Biochemist: How does a nanobody hold a surface that mixes charged, oily and hydrogen-bonding groups? This site on a bacterial HicB family antitoxin has an acidic helix studded with leucines, beside a strand and its adjoining loops.

The target sequence: MKREFMVYIQWDAESKMFIGTVPALPAAHSYAPTIELLRENIKEAIELVLEDHGESYEDMPTFISLESISIAG

The starting nanobody: EVQLVESGGGLVQPGGSLRLSCAASGGTSGSVSWGWFRQAPGKEREFVAAILTRSGYTAYADSVKGRFTISADNSKNTAYLQMNSLKPEDTAVYYCAKQSVPRPLDWGQGTLVTVSS

Co-folded model of the target and the binder:
């Protein structure tokens, strides 16, 4: 059965790289110069983390939302 | 700790070939991908090529497609960049990079490639 993981993708202007992180699997992350390569990298990173610690992630928190919260500048 | 050491740089004439190597020592687990980047004097570092260690998926910058080939020997924890049909605009310091989890991206020290007649 396939499992889906949410990936948070950011652009880092200093390195000129996209950064992908996986909230449910904090050890899984990747850097890549294109989003296409980032997706390939992060897929393998997720698979590697699950192979090492798969049973440890059985009770992962359920994703609800990603929200923007403003604070006074 | 992962250490990356590039080798194979040098001076070559236009149209020539070089093969770069990047050997990793220390950590071998969690390997995701290898990458090559380059930086010419006064320019930003740019992506050259990448290869995923498990699937073998490759990606190249448009400027090097058809001339450069990335490969890896996972048993030797080493990546390679075969550079053919070299042009003066390929002159740069070439850096290898290694993606491993849970580590930050690791970088080598660079090897100089000069393409000049």
């Amino acid at each position: 059965m396939k499992r889906e993981f949410m990936v948070y993708i950011q652009w880092d202007a200093e390195s000129k790289m996209f950064i992908g992180t996986v909230p449910a699997l904090p050890a899984a992350h990747s850097y890549a110069p294109t989003i296409e390569l980032l997706r390939e990298n992060i897929k393998e990173a997720i698979e590697l983390v699950l192979e090492d610690h798969g049973e440890s992630y059985e009770d992962m928190p359920t994703f609800i939302s990603l929200e923007s919260i403003s604070i006074a500048g | 700790e992962v250490q990356l050491v590039e080798s194979g740089g040098g001076l070559v004439q236009p149209g020539g070939s070089l093969r770069l190597s990047c050997a990793a020592s220390g950590g071998t687990s969690g390997s995701v991908s290898w990458g090559w980047f380059r930086q010419a004097p006064g320019k930003e570092r740019e992506f050259v090529a990448a290869i995923l260690t498990r699937s073998g998926y490759t990606a190249y910058a448009d400027s090097v497609k058809g001339r450069f080939t990335i490969s890896a020997d996972n048993s030797k924890n080493t990546a390679y960049l075969q550079m053919n049909s070299l042009k003066p605009e390929d002159t740069a310091v070439y850096y290898c990079a290694k993606q491993s989890v849970p580590r930050p991206l690791d970088w080598g020290q660079g090897t100089l490639v000069t393409v000049s007649s």

Structural biologist: Every structure here is predicted, and every effect rests on a computed assessment of the interface, with nothing measured. Numbering is sequential along each chain, not an antibody scheme.

Biochemist: Is serine 33 to threonine, with alanine 50 to glutamate and serine 55 to arginine, a downgrade from our starting baseline?

Structural biologist: Yes, a predicted downgrade. In the baseline, binder Ser33 and Ser55 hydrogen-bond to target Asn41 and Glu44 respectively, and binder Ala50 rests against target Leu37. The mutant cannot be placed reliably, so the cause is unclear.

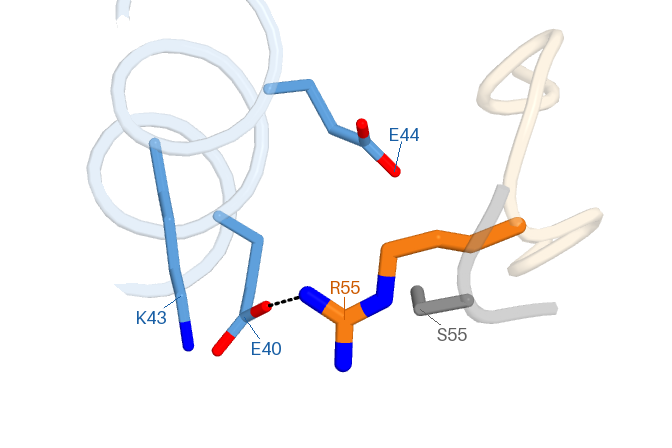
Serine 55 to arginine near target Glu40, Lys43 and Glu44, with the old side chain gray, the new orange and target residues blue. Each close-up shows one of several predicted models, with close polar atoms joined by dashes; the discussion ignores those that don't recur across predictions.

Biochemist: Do glycine 30 to serine, threonine 53 to glycine and arginine 103 to tyrosine strengthen binding?

Structural biologist: No, predicted binding is weaker. Binder Gly30 and Thr53 only graze the helix, while Arg103 bonds through its backbone to target His29. Where the replacements sit is uncertain.

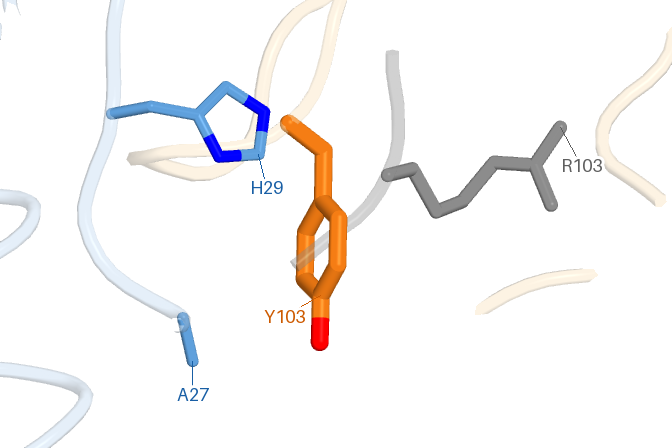
Arginine 103 to tyrosine, overlaid on the baseline pose, near target Ala27 and His29.

Biochemist: Could valine 32 to serine, arginine 54 to histidine and proline 102 to asparagine cost some grip?

Structural biologist: Yes, the predicted grip loosens. The original valine touches target Asn41 and Ala45, the arginine pairs with target Glu51, and the proline meets target Ala27. Packing or charge pairing may suffer, but no dependable pose shows it.

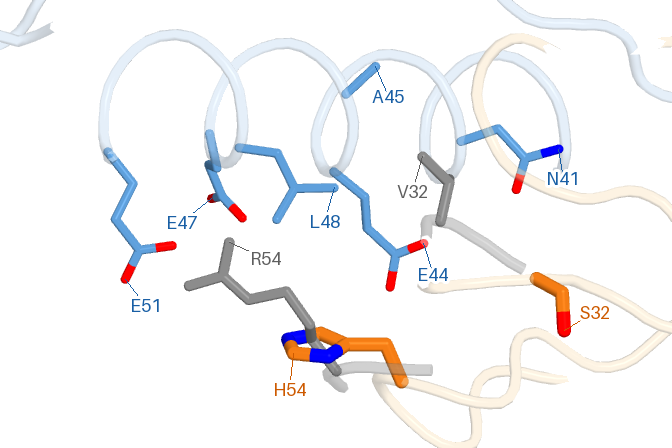
Arginine 54 to histidine and valine 32 to serine near target Asn41, Glu44, Ala45 and Glu51.

Biochemist: Should I expect tyrosine 57 to arginine, glutamine 99 to histidine and arginine 103 to glutamate to leave binding intact?

Structural biologist: Expect a change for the worse. Binder Gln99, in CDR3, normally hydrogen-bonds to Ser30 and the Tyr31 backbone on the target strand. With the new contacts unresolved, I cannot blame any one mutation.

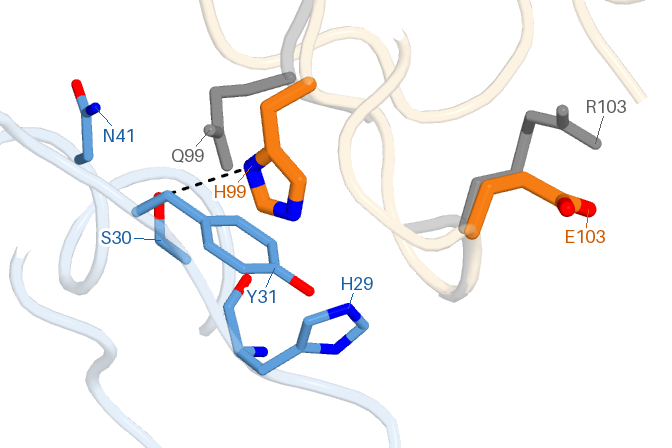
Glutamine 99 to histidine and arginine 103 to glutamate near target His29, Ser30 and Tyr31.

Biochemist: Is tyrosine 57 to alanine alone a gain, a loss or neutral?

Structural biologist: A predicted loss. This CDR2 tyrosine lies against target Leu37 and Glu40 and hydrogen-bonds to Glu36. The mutant's placement is uncertain, but a methyl group probably cannot cover what the ring does.

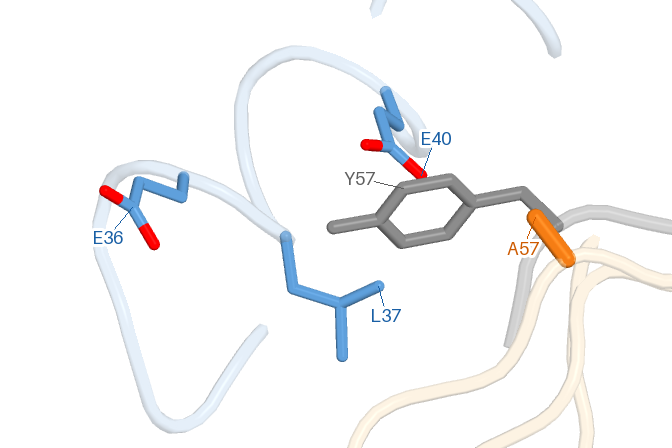
Tyrosine 57 to alanine near target Glu36, Leu37 and Glu40.

Biochemist: Should valine 32 to isoleucine count as a downgrade?

Structural biologist: No, essentially a lateral move in the prediction. Either CDR1 side chain contacts target Asn41 and Ala45, so the extra carbon finds no new partner.

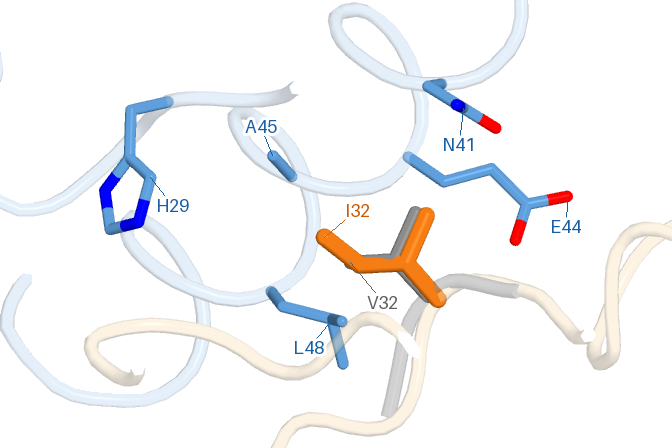
Valine 32 to isoleucine near target Asn41 and Ala45.

Biochemist: Is the serine 100 to glutamine mutant predicted to bind more strongly?

Structural biologist: No, it appears comparable. Despite its longer reach, glutamine only brushes target His29, as serine does.

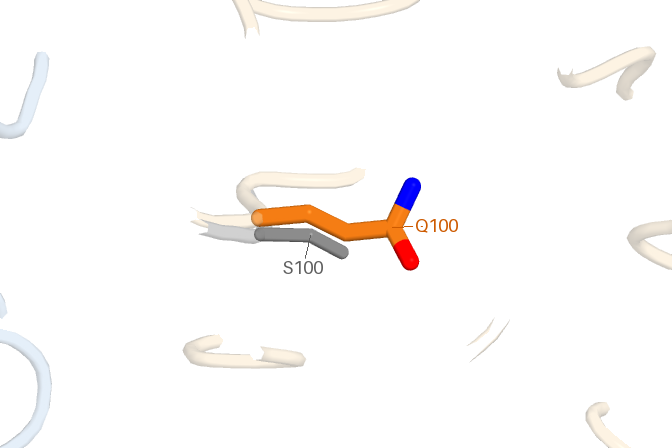
Serine 100 to glutamine, with no target residue close enough to draw.

Biochemist: Could threonine 53 to asparagine, glutamine 99 to tyrosine and proline 102 to serine loosen the grip?

Structural biologist: No, the modelled grip stays about the same. Binder Tyr99 trades glutamine's hydrogen bonds for one to the target His29 backbone and packs more broadly. Binder Ser102 gains a backbone bond with target Ala27, while binder Tyr57 loses its bond to target Glu36. These shifts may offset one another.

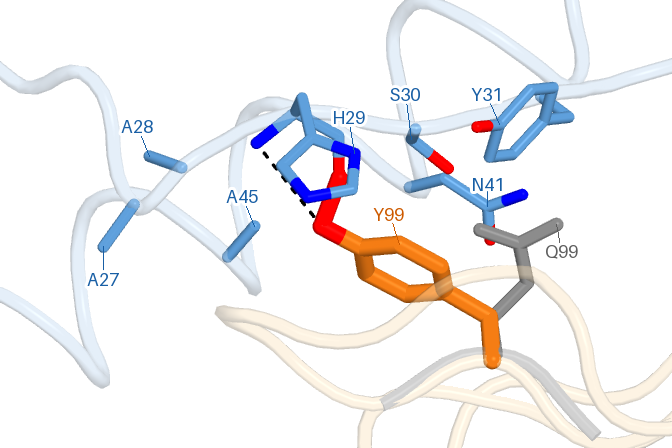
Glutamine 99 to tyrosine near target His29, Ser30, Tyr31 and Ala45.

Biochemist: Do threonine 53 to lysine, arginine 54 to isoleucine and leucine 105 to isoleucine preserve binding or change it?

Structural biologist: They change predicted binding for the worse. Isoleucine cannot reproduce binder Arg54's salt bridge to target Glu51, and binder Leu105's fit against target Tyr31 may be disturbed. Without a trustworthy pose, the cause stays open.

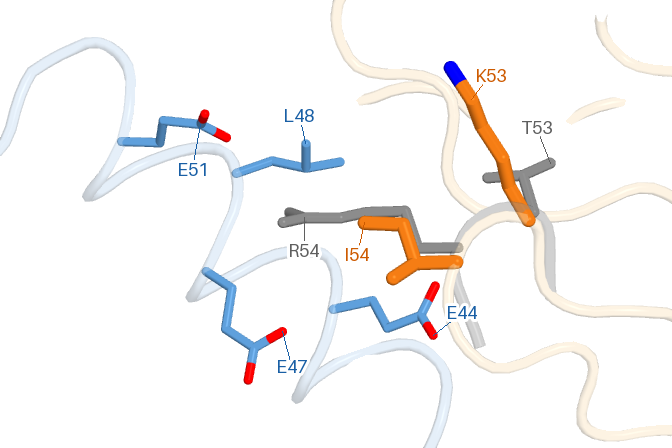
Arginine 54 to isoleucine and threonine 53 to lysine near target Glu44, Leu48 and Glu51.

Biochemist: How would you label proline 102 to glycine: gain, loss or neutral?

Structural biologist: A predicted gain, and it becomes the baseline. Proline's packing against target Ala27 gives way to a hydrogen bond between the backbones. Binder Val101 also reaches target Val49, though binder Tyr57 loses its bond to target Glu36. Glycine's flexibility may let CDR3 settle better, since serine makes the same bond in the earlier combination without a net gain.

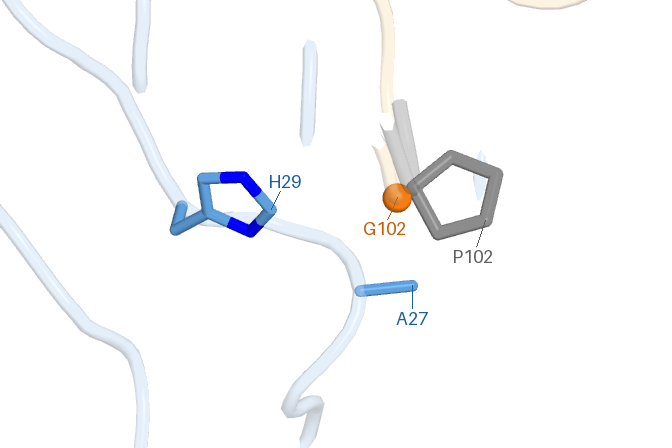
Proline 102 to glycine near target Ala27 and His29.

Biochemist: Is arginine 103 to glycine a downgrade from that baseline?

Structural biologist: No, a predicted upgrade, and it carries forward. The backbone bond to target His29 survives without the side chain. Binder Arg54 adds a salt bridge to target Glu47, and binder Gln99 a hydrogen bond to target Asn41, although some packing against target Ala45 and Met17 disappears. A more pliable loop plausibly lets the interface readjust.

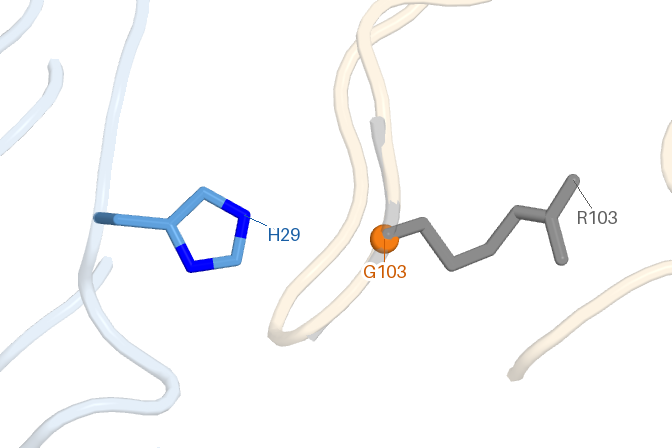
Arginine 103 to glycine near target His29.

Biochemist: Do threonine 53 to phenylalanine, glycine 56 to lysine and glutamine 99 to serine give stronger binding?

Structural biologist: No, predicted binding is far weaker. Neither CDR2 replacement engages the target much. Binder Ser99 bonds to target Ser30 but loses glutamine's links to Tyr31 and Asn41, and binder Gly102 shifts from target Ala27 to His29. I suspect the serine, though this mutant does not isolate it.

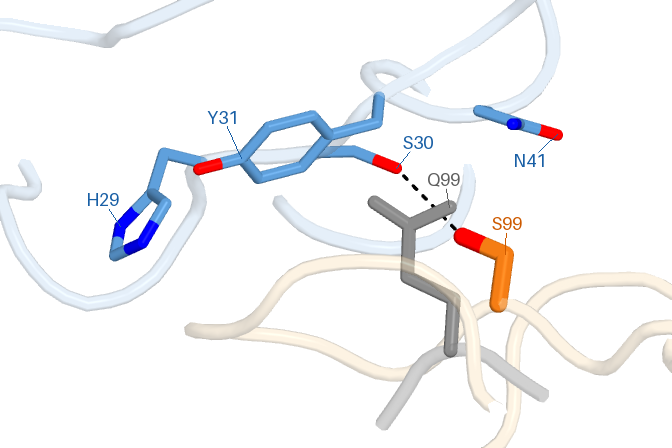
Glutamine 99 to serine near target Ser30, Tyr31 and Asn41.

Biochemist: Could glycine 30 to arginine, valine 32 to isoleucine and threonine 53 to isoleucine cost some grip?

Structural biologist: No, the predicted grip tightens, and all three join the baseline. Where glycine hardly reaches target Leu48, binder Arg30 lies against it and forms salt bridges with target Glu51 and Asp52. Binder Ile32 keeps contact with target Ala45, and binder Ile53 stays peripheral. Arginine makes the most visible difference, but the credit belongs to the set.

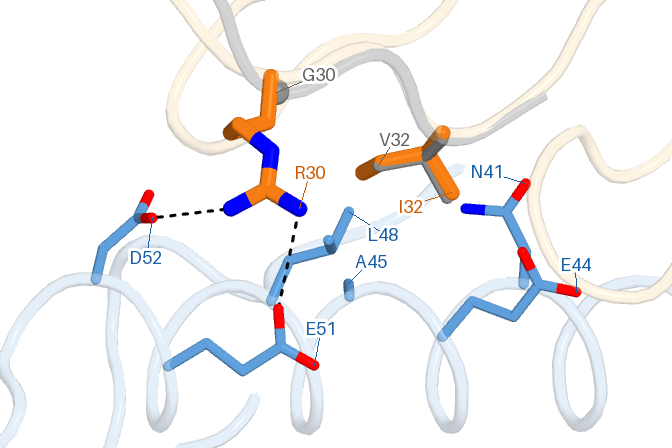
Valine 32 to isoleucine and glycine 30 to arginine near target Ala45, Leu48, Glu51 and Asp52.

Biochemist: Should I expect glutamine 99 to isoleucine to leave binding intact?

Structural biologist: Expect a large change for the worse. Isoleucine still touches target Tyr31, but its side chain cannot hydrogen-bond to that residue's backbone or to target Asn41. Binder Val101 and Gly102 also let go of target Ala27. Packing alone seems insufficient here.

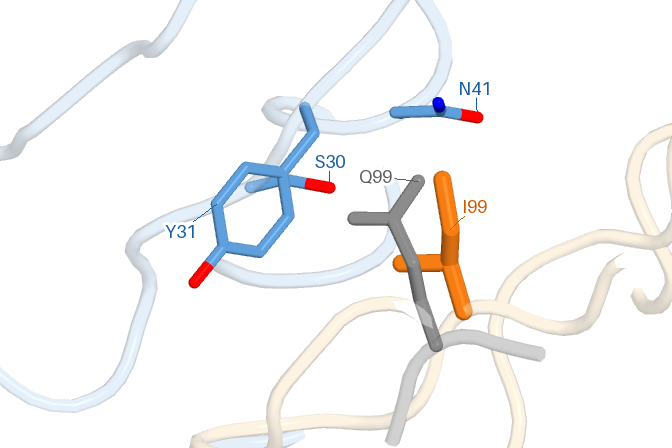
Glutamine 99 to isoleucine near target Ser30, Tyr31 and Asn41.

Biochemist: Gain, loss or neutral for isoleucine 32 to leucine, arginine 54 to histidine and glutamine 99 to phenylalanine?

Structural biologist: A large predicted loss. The mutant gives up both the arginine that pairs with target Glu47 and Glu51 and the amide that links strand to helix. Either could matter, but no reliable arrangement emerges.

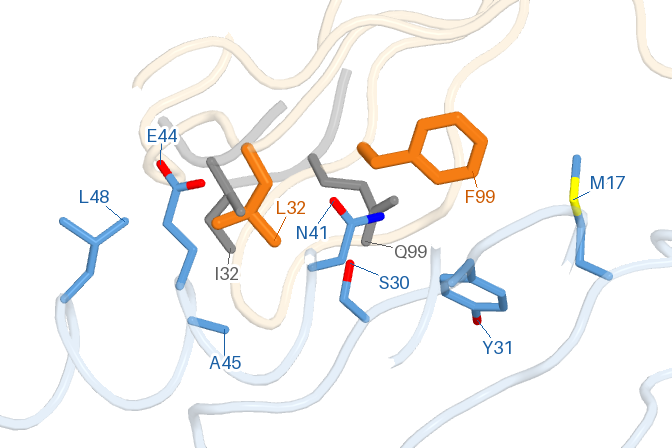
Glutamine 99 to phenylalanine and isoleucine 32 to leucine near target Tyr31, Asn41 and Ala45.

Biochemist: Is glutamine 99 to serine a downgrade on its own?

Structural biologist: Yes, a steep predicted downgrade. Serine again bonds to target Ser30 in place of Tyr31 and Asn41, and the neighboring CDR3 backbone bonds rearrange, releasing target Ala27. Polarity apparently needs enough reach, and this mutation could account for the earlier combination's decline.

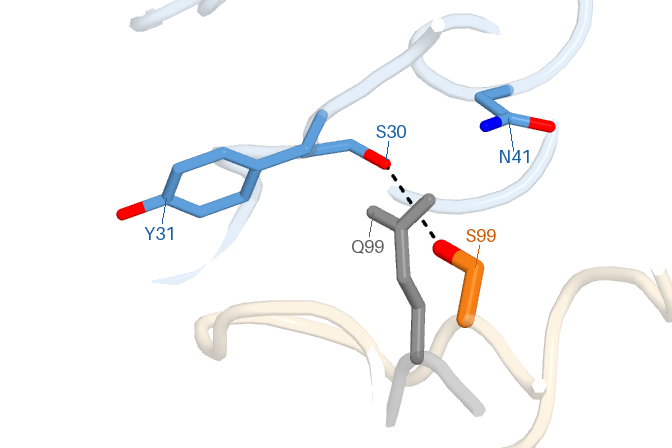
Glutamine 99 to serine beside target Ser30, Tyr31 and Asn41.

Biochemist: Is alanine 50 to methionine predicted to strengthen binding?

Structural biologist: No, modelled binding weakens. Methionine keeps alanine's contact with target Leu37 and adds Asn41, but binder Tyr57 comes off target Leu37, and binder Arg30 off target Leu48. The added bulk probably disturbs the fit.

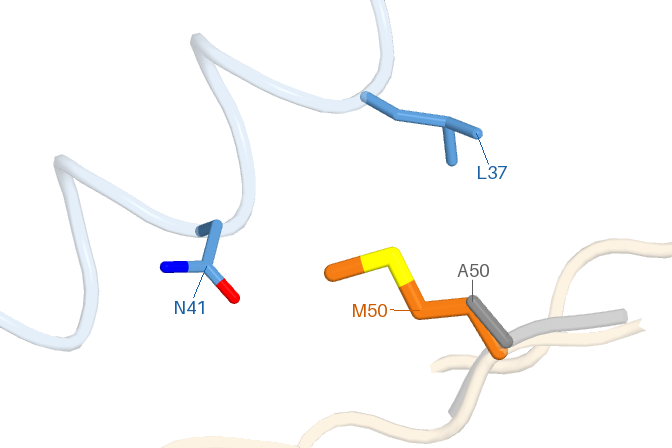
Alanine 50 to methionine near target Leu37 and Asn41.

Biochemist: Could alanine 50 to lysine cost some grip?

Structural biologist: Yes, the predicted grip loosens greatly. Lysine swaps packing against target Leu37 for hydrogen bonds to Asn41 and the Tyr31 backbone, while binder Gln99 loses its own bond to that backbone. The new bonds seem to come at a useful neighbor's expense.

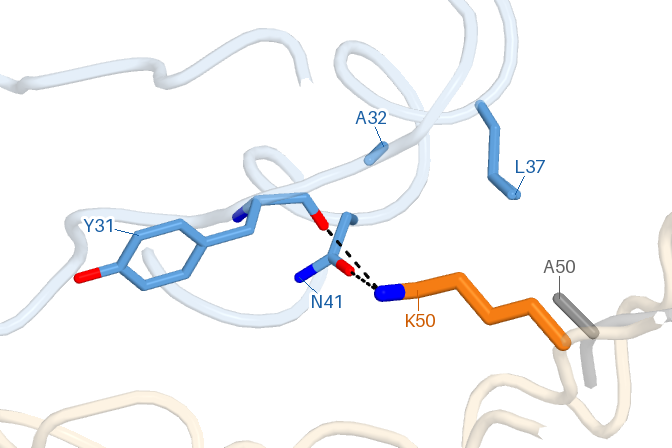
Alanine 50 to lysine near target Tyr31, Leu37 and Asn41.

Biochemist: Does arginine 30 to isoleucine leave binding intact, or change it?

Structural biologist: It leaves predicted binding intact, and the baseline keeps arginine. Isoleucine forfeits the salt bridges but rests against target Leu48 and Asp52, suggesting that charge is dispensable here when packing remains.

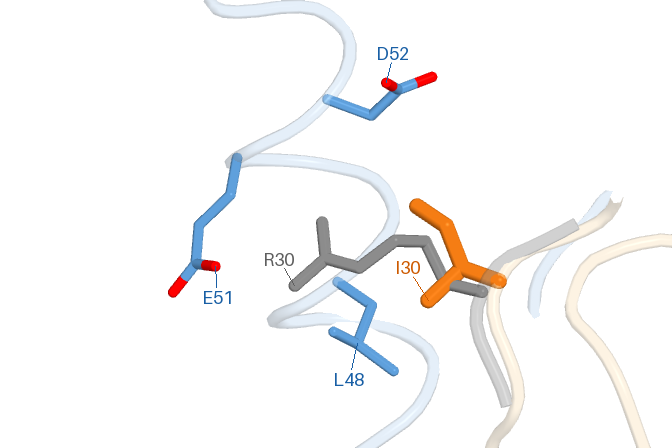
Arginine 30 to isoleucine near target Leu48, Glu51 and Asp52.

Biochemist: Which design comes out best overall?

Structural biologist: The one carrying Arg30, Ile32, Ile53, Gly102 and Gly103. It is predicted to be far better than the start, with moderate confidence in its interface.

Its sequence: EVQLVESGGGLVQPGGSLRLSCAASGGTSRSISWGWFRQAPGKEREFVAAILIRSGYTAYADSVKGRFTISADNSKNTAYLQMNSLKPEDTAVYYCAKQSVGGPLDWGQGTLVTVSS

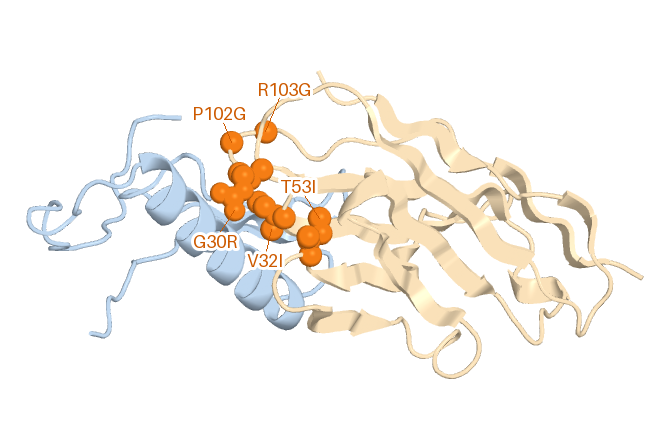
The final complex, with the target pale blue, the binder pale orange and side chains that differ from the start as orange spheres.

Biochemist: What does this target want from a binder?

Structural biologist: In CDR3, the predictions favor a long hydrogen-bonding side chain at position 99. Glutamine spans target Tyr31 and Asn41, and tyrosine is tolerated in one combination. Glycines suit binder positions 102 and 103, whose backbones meet target Ala27 and His29.

Along the helix, they favor keeping binder Tyr57's ring over target Leu37, with a small alanine at binder position 50. Binder Arg54 complements target Glu47 and Glu51, although no mutant isolates it, while binder position 30 accepts arginine or isoleucine against target Leu48. They disfavor short or purely hydrophobic replacements for binder Gln99, bulk at position 50 and removing the ring at position 57.